The target is the flagellar assembly factor FliW.

Target sequence: MRVDTSRFGTLEISEKEIIRFPEGLYGFEKETEFTLLPFNPNVESPMEWMQSLKSSHLAFVITDPFLYLPDYKLKLSEEDKKIVELSSEDHFLTRAIVTIPENYAEMTANLIAPLIINKEKAIAKQFVLTNMDYDTRHYLLPEEMRNAPASVH

Starting minibinder: ELTEKQIRKIFEDYMSEEDLEIVIPLLLKFVEELPKKSKKKMIKAMRQILKYLEKQGLSKSVIRRVGTFIFFAIMLKFGPLGDDDDDQ

The predicted pose of the binder on its target:
């Protein structure tokens, strides 16, 4: 299928590349279909775009929270596994939505409300980890990098 | 610029001391070169480092964490790499 986007132009999306969020996202409950794109097609990146297939202007930056917090804890209940249709043979991805402010050193991820994506069935949900003390605005860069000079010529 | 002590602090909870001793010299050289080289050359250096670590047998998890540090160091120096068509 062809999908027009404000940021990426027209995309060619196969059925396999559609990720369904039956309940949408918090604050975007009607956004039920997304696709993942490389953050930069020419450079490997810890981040990805999650582009809405319904709203051409809407895309989120997402990343793997385990890259930034090695002790990040995630347990899915049996009810949670049913929501994403996770069978014993299925695998899931964990992602967190990133906020990128004008000063890139201050970018953060929402670690309390991760996205869980069933890799095999392409069904996903945003969960709130109510039993954890995680931040909605966890810095991606360690303090040492946030305080370093930006560039020198 | 980032010192060896600061780089060790960034990574000490992410990898073994054995892996850290492999990674530290590469990151120190990368940080030294970052203000002196073009974006294209630093992206090439990133790929060379990650390929080398893979060849040395470091785990995918460790390599991803090193790659994350390097990617953001490049992004901080040269600006956005993912919301701009300039890098296509």
């Amino acid at each position: 299928m062809r999908v027009d986007t404000s940021r990426f132009g027209t995309l060619e999306i196969s059925e396999k590349e559609i990720i369904r969020f039956p309940e949408g996202l918090y604050g975007f409950e009607k956004e039920t279909e997304f696709t993942l794109l490389p953050f930069n097609p020419n450079v490997e990146s810890p981040m990805e775009w999650m582009q809405s297939l319904k709203s051409s202007h809407l895309a989120f930056v997402i990343t793997d929270p385990f890259l930034y917090l090695p002790d990040y804890k995630l347990k899915l209940s049996e009810e949670d596994k049913k929501i994403v249709e996770l069978s014993s043979e299925d695998h899931f991805l964990t992602r967190a939505i990133v906020t990128i402010p004008e000063n890139y050193a201050e970018m953060t991820a929402n670690l309390i409300a991760p996205l869980i994506i069933n890799k095999e069935k392409a069904i996903a949900k945003q969960f709130v980890l109510t039993n954890m003390d995680y931040d909605t605005r966890h810095y991606l860069l360690p303090e040492e990098m946030r305080n370093a000079p930006a560039s020198v010529h | 610029e980032l010192t060896e002590k600061q780089i060790r602090k960034i990574f000490e909870d992410y990898m073994s001391e054995e892996d850290l001793e492999i990674v530290i010299p590469l990151l120190l050289k990368f940080v030294e070169e970052l203000p002196k080289k073009s974006k294209k050359k630093m992206i090439k250096a990133m790929r060379q480092i990650l390929k080398y670590l893979e060849k040395q047998g470091l785990s995918k998890s460790v390599i991803r964490r090193v790659g994350t540090f390097i990617f953001f160091a490049i992004m901080l120096k040269f600006g956005p790499l993912g919301d701009d068509d300039d890098d296509q």

None of these binders has been made or tested, so every structure and binding effect here is a prediction.

The first variant, L2F+Q6S+K77E, comes out behind the starting design in the prediction. Near the binder's N-terminus, F2 keeps the leucine's contact with target E144 and also reaches M145, but the short S6 only grazes E144, where the glutamine rested against it. On binder helix 4, E77 loses the lysine's hydrogen bond to the backbone of target V152. The added hydrophobic contact apparently does not cover these losses.

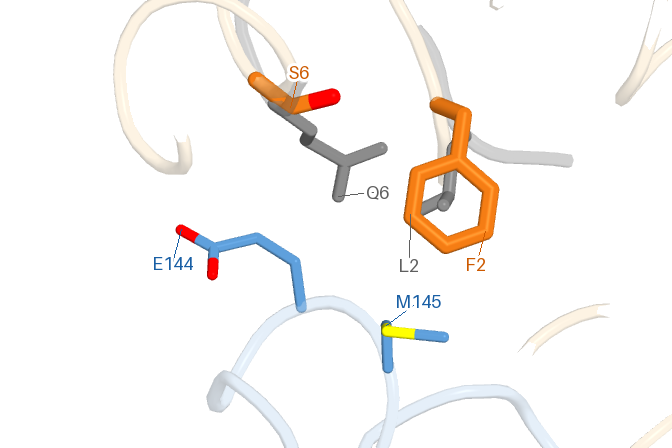
L2F and Q6S near target E144 and M145, with old side chains in gray, new ones in orange and target residues in blue. Here and below, any dashes link polar atoms that lie close in one sampled model; the text goes by what most predictions agree on, which may be fewer bonds.

With Y14R+R47Y+F71L, the modelled interaction gets much weaker. Binder F71, on helix 4, lies across target F39, V43, S45 and P46, whereas leucine reaches only S45. On helix 1, R14 stays against target P70 but lacks the tyrosine's hydrogen bond to the target's Y68 backbone. On helix 3, Y47 trades a salt bridge with target E44 for a bond to its backbone. I suspect the missing ring at 71, though any of the swaps could contribute.

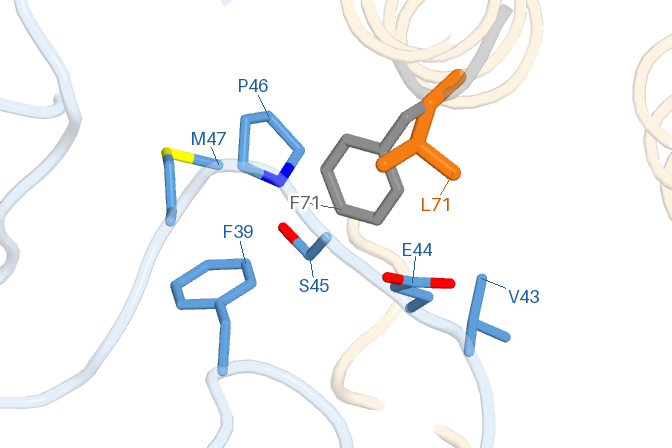
F71L with target F39, V43, S45 and P46.

I43A+L76I weakens the modelled interaction. Alanine on binder helix 3 is too short to sit against target V43 as isoleucine does. On helix 4, L76 fits among target Y104, A105 and L141, and I76 retains only L141. Isoleucine is similarly hydrophobic but branches closer to the backbone, so shape probably matters at this site.

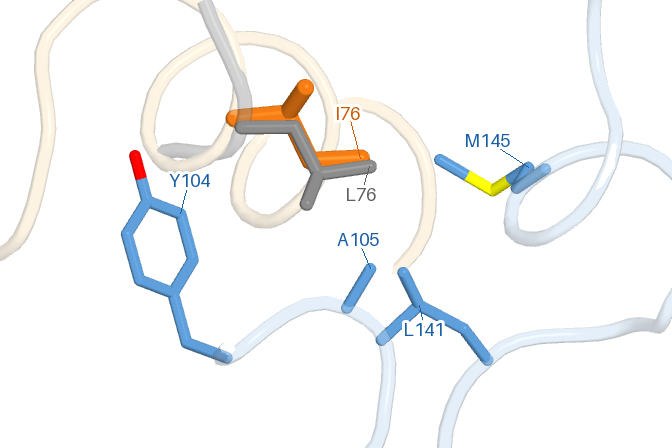
L76I beside target Y104, A105, L141 and M145.

Next, I10L+P80G falls behind the start in the prediction. On binder helix 1, L10 holds on to target P142 but lets go of E144. In the loop after helix 4, glycine removes the proline ring that leaned on target Y104 and may also loosen the chain. Binder F71 and L76 pick up target M47 and M145, respectively, seemingly without making up the difference.

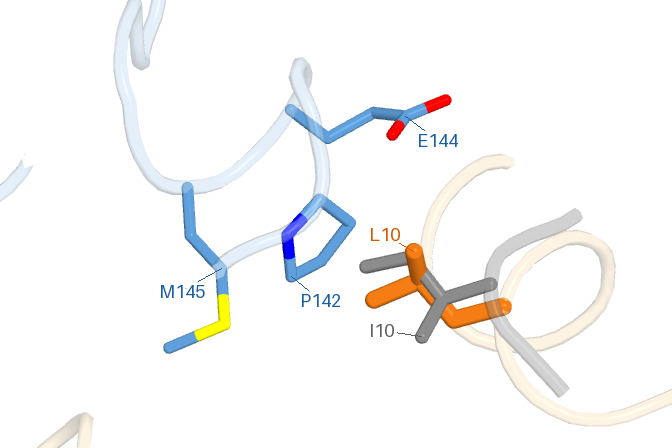
I10L next to target P142, E144 and M145.

Y14I+R64L+L76R comes out far behind in the prediction. The binder can no longer be placed reliably, so we can only consider what is removed: the hydrogen bond from Y14 to the backbone of target Y68, the salt bridge from R64 to target D64, and the nonpolar contacts of L76. Putting a charge near target A105 and L141 is plausibly costly, but this variant does not isolate that effect.

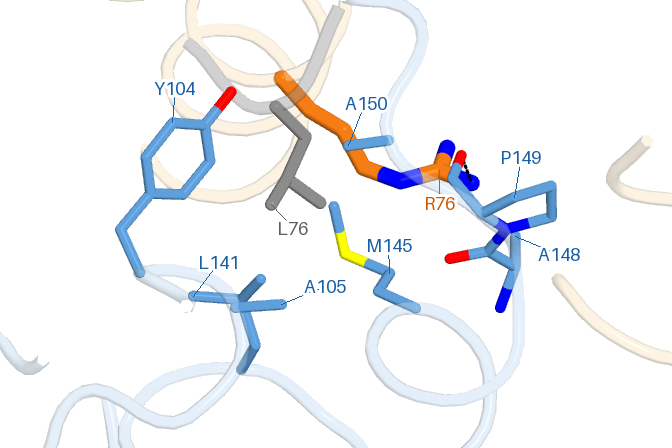
L76R with target Y104, A105, L141 and M145.

The modelled interaction gets weaker with R64K+F71I. Binder K64 still touches target L67 but, despite keeping the positive charge, does not form arginine's salt bridge with target D64. Binder I71 meets only P46 of the target patch that phenylalanine covers. As with leucine, an aliphatic side chain seems a poor substitute for a broad, flat ring here.

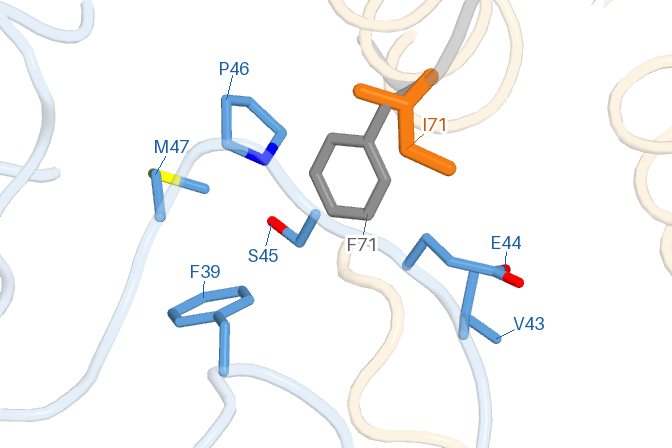
F71I alongside target F39, V43, S45 and P46.

R47K+K77F lands behind in the prediction, leaving the start as the best design so far. Binder K47 preserves the hydrogen bond to the backbone of target N42 but drops the salt bridge to E44. Binder F77 rests against target V152, though its side chain cannot donate the hydrogen bond that lysine did. Each swap gives up a polar interaction, which may account for the result.

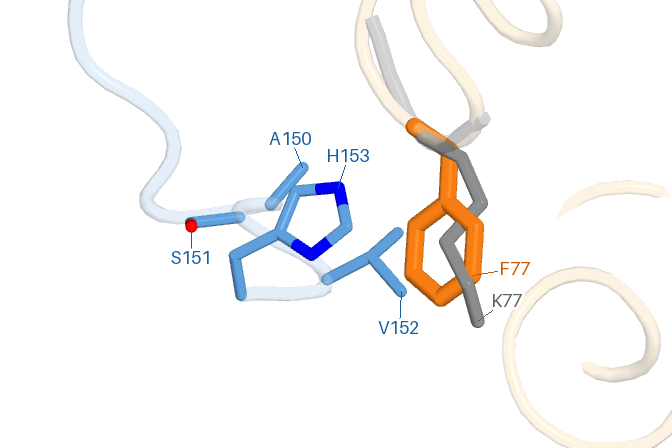
K77F near target A150, S151, V152 and H153.

With Y14H+F71Y+L81F, the modelled interaction gets stronger. Binder Y71 keeps a ring over target V43, S45 and P46, touches E44 instead of F39, and adds a hydrogen bond to S45. Binder F81 lies against target N40 and V43, replacing a backbone hydrogen bond from L81 to N40. Binder H14 keeps target P70 but loses the bond to Y68. Tyrosine's ring and hydroxyl look well suited to this partly polar target loop, although the swaps have to share the credit. All three are carried forward in the best design so far.

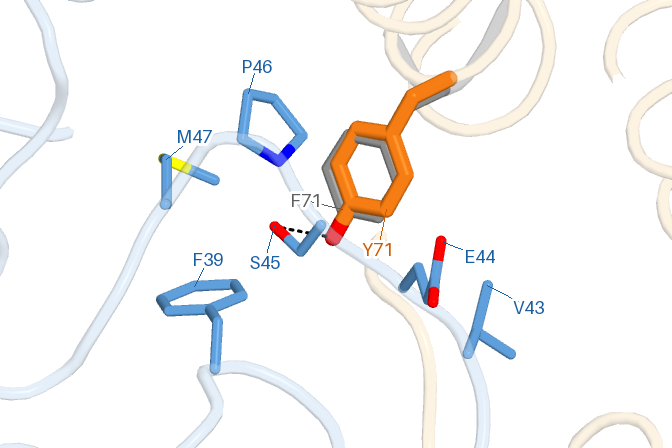
F71Y with target V43, E44, S45 and P46.

Built on that design, T68W+F81S falls far behind in the prediction. On binder helix 4, the small T68 sits against target P46 and Y68, while tryptophan keeps P46 and shifts from Y68 to L67. Binder S81 retains target N40 but loses V43. Elsewhere, binder R65 comes away from target L67 and binder M75 from target Y104, which suggests that the bulky indole may disturb the seating of the helix.

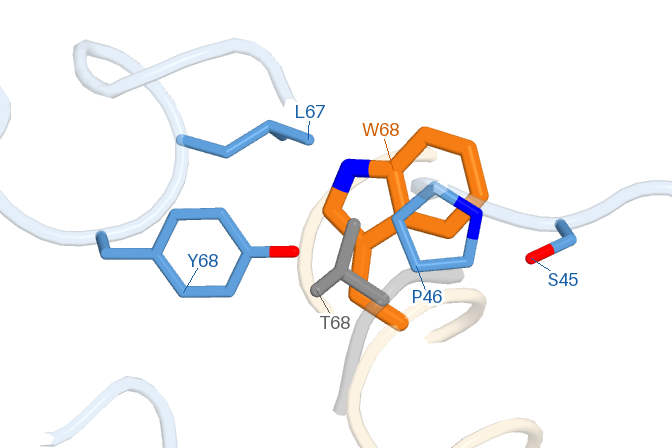
T68W among target S45, P46, L67 and Y68.

Q6E+P80L comes out ahead in the prediction. Where binder P80 touched only target Y104, leucine extends into a hydrophobic cluster of F39, M47, I100 and Y104. Its neighbours adjust: binder F81 leaves target N40 and V43, binder M75 leaves target Y104, and binder Y71 gains target N40. Binder E6 lies against target E144 just as glutamine did, so burial of the leucine is the likelier explanation, though it is not tried alone. Both swaps join the best design so far.

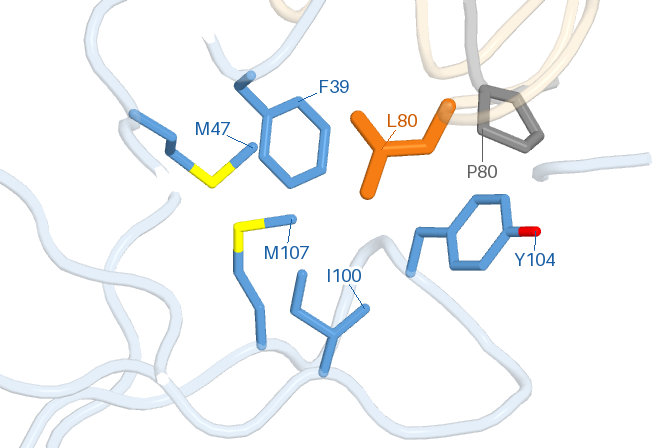
P80L with target F39, M47, I100 and Y104.

R65I+L76D+D84M makes the modelled interaction much weaker, and no dependable arrangement of the complex emerges. Before the swaps, R65 on binder helix 4 hydrogen-bonds to the backbone of target F66 and touches L67 and P70, while binder D84 has no lasting partner. Aspartate at binder position 76 replaces a leucine nestled among target Y104, A105, L141 and M145. Charges of either sign there have now accompanied large setbacks, consistent with the cost of stripping water from a charged group in nonpolar surroundings.

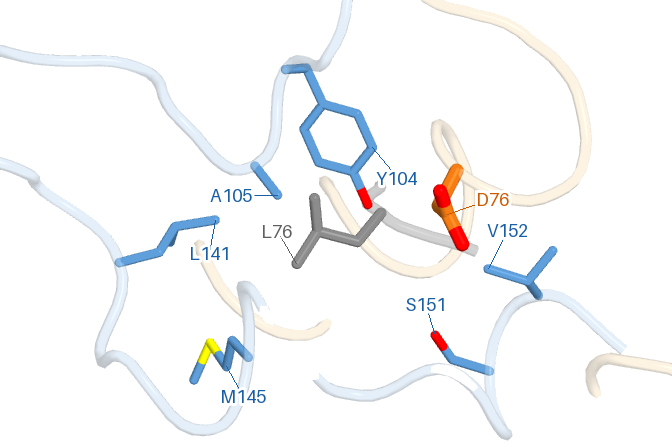
L76D beside target Y104, A105, L141 and M145.

H14Y+L80P+F81L, which restores three starting residues, comes out behind the best design so far in the prediction. Binder Y14 recovers its hydrogen bond to the backbone of target Y68, but P80 withdraws from target F39, M47 and I100. Binder F81, which had settled against target F39 and Y104, becomes a leucine touching V43, and binder R65 loses its contacts too. The recovered bond appears to be worth less than what is given up.

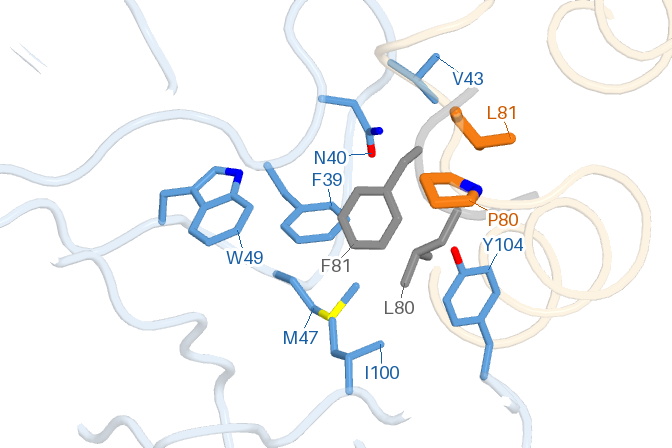
L80P and F81L with target F39, V43, M47, I100 and Y104.

For Y71F+F72D, the modelled interaction is far weaker, and the binder's position is too uncertain to read new contacts. Phenylalanine at 71 lacks the hydroxyl of the tyrosine that hydrogen-bonded to target N40 and S45, but the starting design docks with that same phenylalanine. Suspicion therefore falls mainly on F72D, which puts a short, charged side chain in place of a ring surrounded by target P46, M47, Y68, M107 and L141.

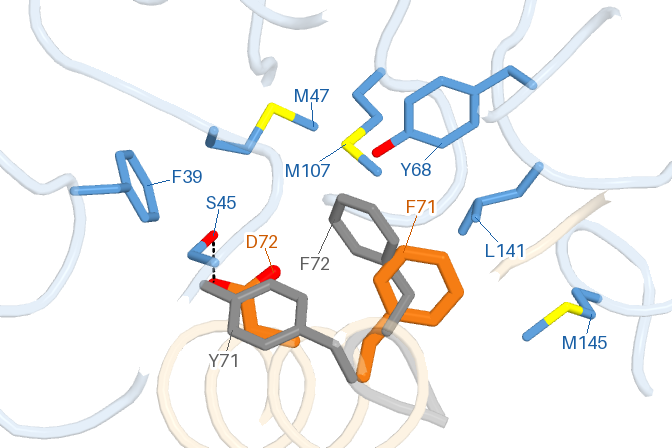
Y71F and F72D near target S45, M47, Y68, M107 and L141.

The prediction puts R65M+T68L+Y71M far behind. All three swaps lie on binder helix 4. M65 gives up arginine's hold on target F66, L67 and P70, L68 loses target Y68, and M71 keeps only target P46, with its hydrogen bonds gone. The changes spread further, as binder R64 loses its salt bridge to target D64 and binder H14 and F72 part from target P70 and M47. Simply making this face more hydrophobic seems to sacrifice its fit.

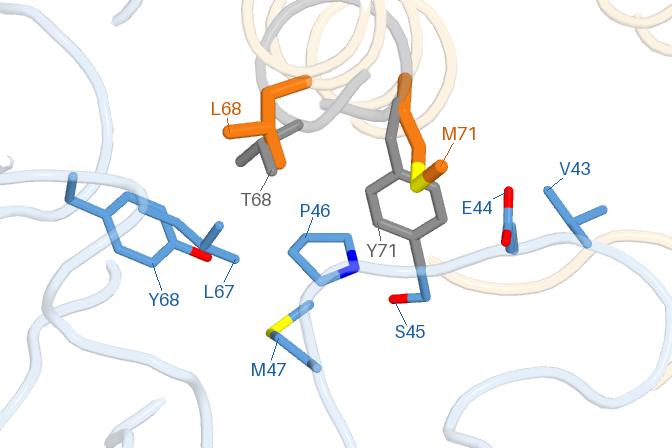
Y71M and T68L with target V43, S45, P46, L67 and Y68.

F11M+M75F leaves the modelled interaction about the same, and the swaps are not kept. Position 11, on binder helix 1, does not persistently engage the target with either side chain. On helix 4, F75 settles against target N40 and V43, which methionine only brushes. Binder H14 gains target Y68, while binder R65 moves its hydrogen bond from the backbone of target F66 to that of L67 and loses its packing. These gains and losses may simply cancel.

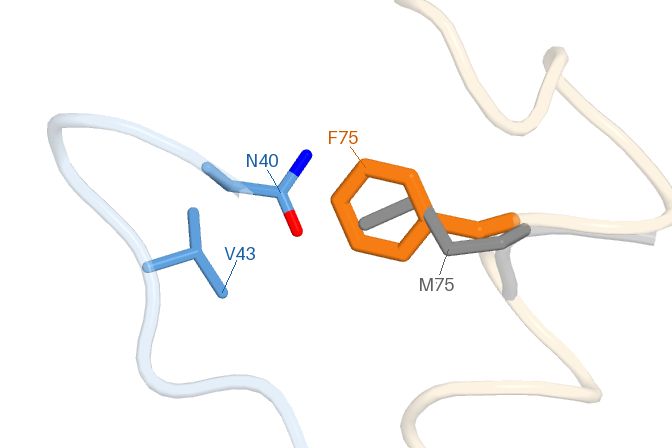
M75F next to target N40 and V43.

E1M+H14F+K51E comes out roughly level in the prediction, so the best design so far stands. Binder F14 touches target Y68 as well as P70, but binder R65 loses its contacts in the same region. At the binder's N-terminus, M1 drops a glancing contact with target P149, and position 51 on helix 3 has no regular target partner with either charge. That may be why even a charge reversal passes with little effect.

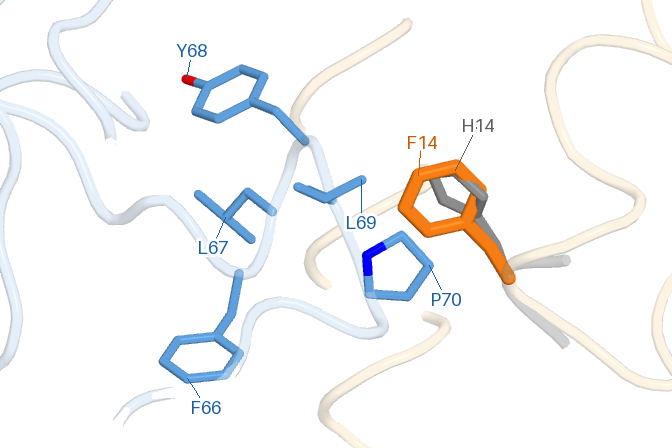
H14F beside target F66, L67, Y68 and P70.

The best design overall is the start with Q6E+Y14H+F71Y+P80L+L81F. It comes out ahead of the starting design in the prediction, and its interface is modelled with confidence.

Final sequence: ELTEKEIRKIFEDHMSEEDLEIVIPLLLKFVEELPKKSKKKMIKAMRQILKYLEKQGLSKSVIRRVGTFIYFAIMLKFGLFGDDDDDQ

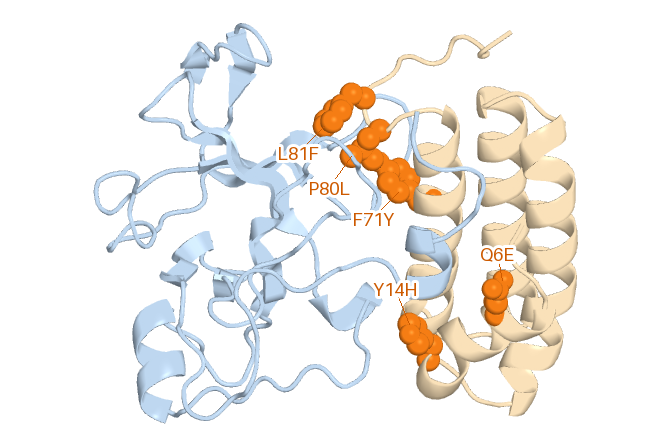
The whole final complex, with the target in pale blue, the binder in pale orange and the side chains that differ from the start as orange spheres.

Because the swaps always come in groups, the preferences at single positions remain inferences. The predictions favor a hydrophobic core on binder helix 4 and the following loop: an aromatic F72 among target P46, M47, Y68, M107 and L141, a leucine at 76 against target Y104, A105, L141 and M145, and a leucine at 80 reaching target F39, M47 and I100, with F81 beside it. At binder position 71 they favor a ring, and the best design uses a tyrosine that also hydrogen-bonds to target N40 and S45.

Around that core, they favor a small threonine at binder position 68 and arginines at 64 and 65, which engage target D64 and the F66 backbone. Binder I43 and R47 hold target V43 and the N42 backbone, while binder K9 and I10 meet target E144 and P142. Binder position 14 appears to accept several aromatic side chains against target P70, and positions 1, 11, 51 and 75 tolerate the swaps tried. The predictions argue against charge at binder positions 72 and 76, aliphatic residues at 71, extra bulk at 68, and shortening side chains that already reach the target's hydrophobic patches.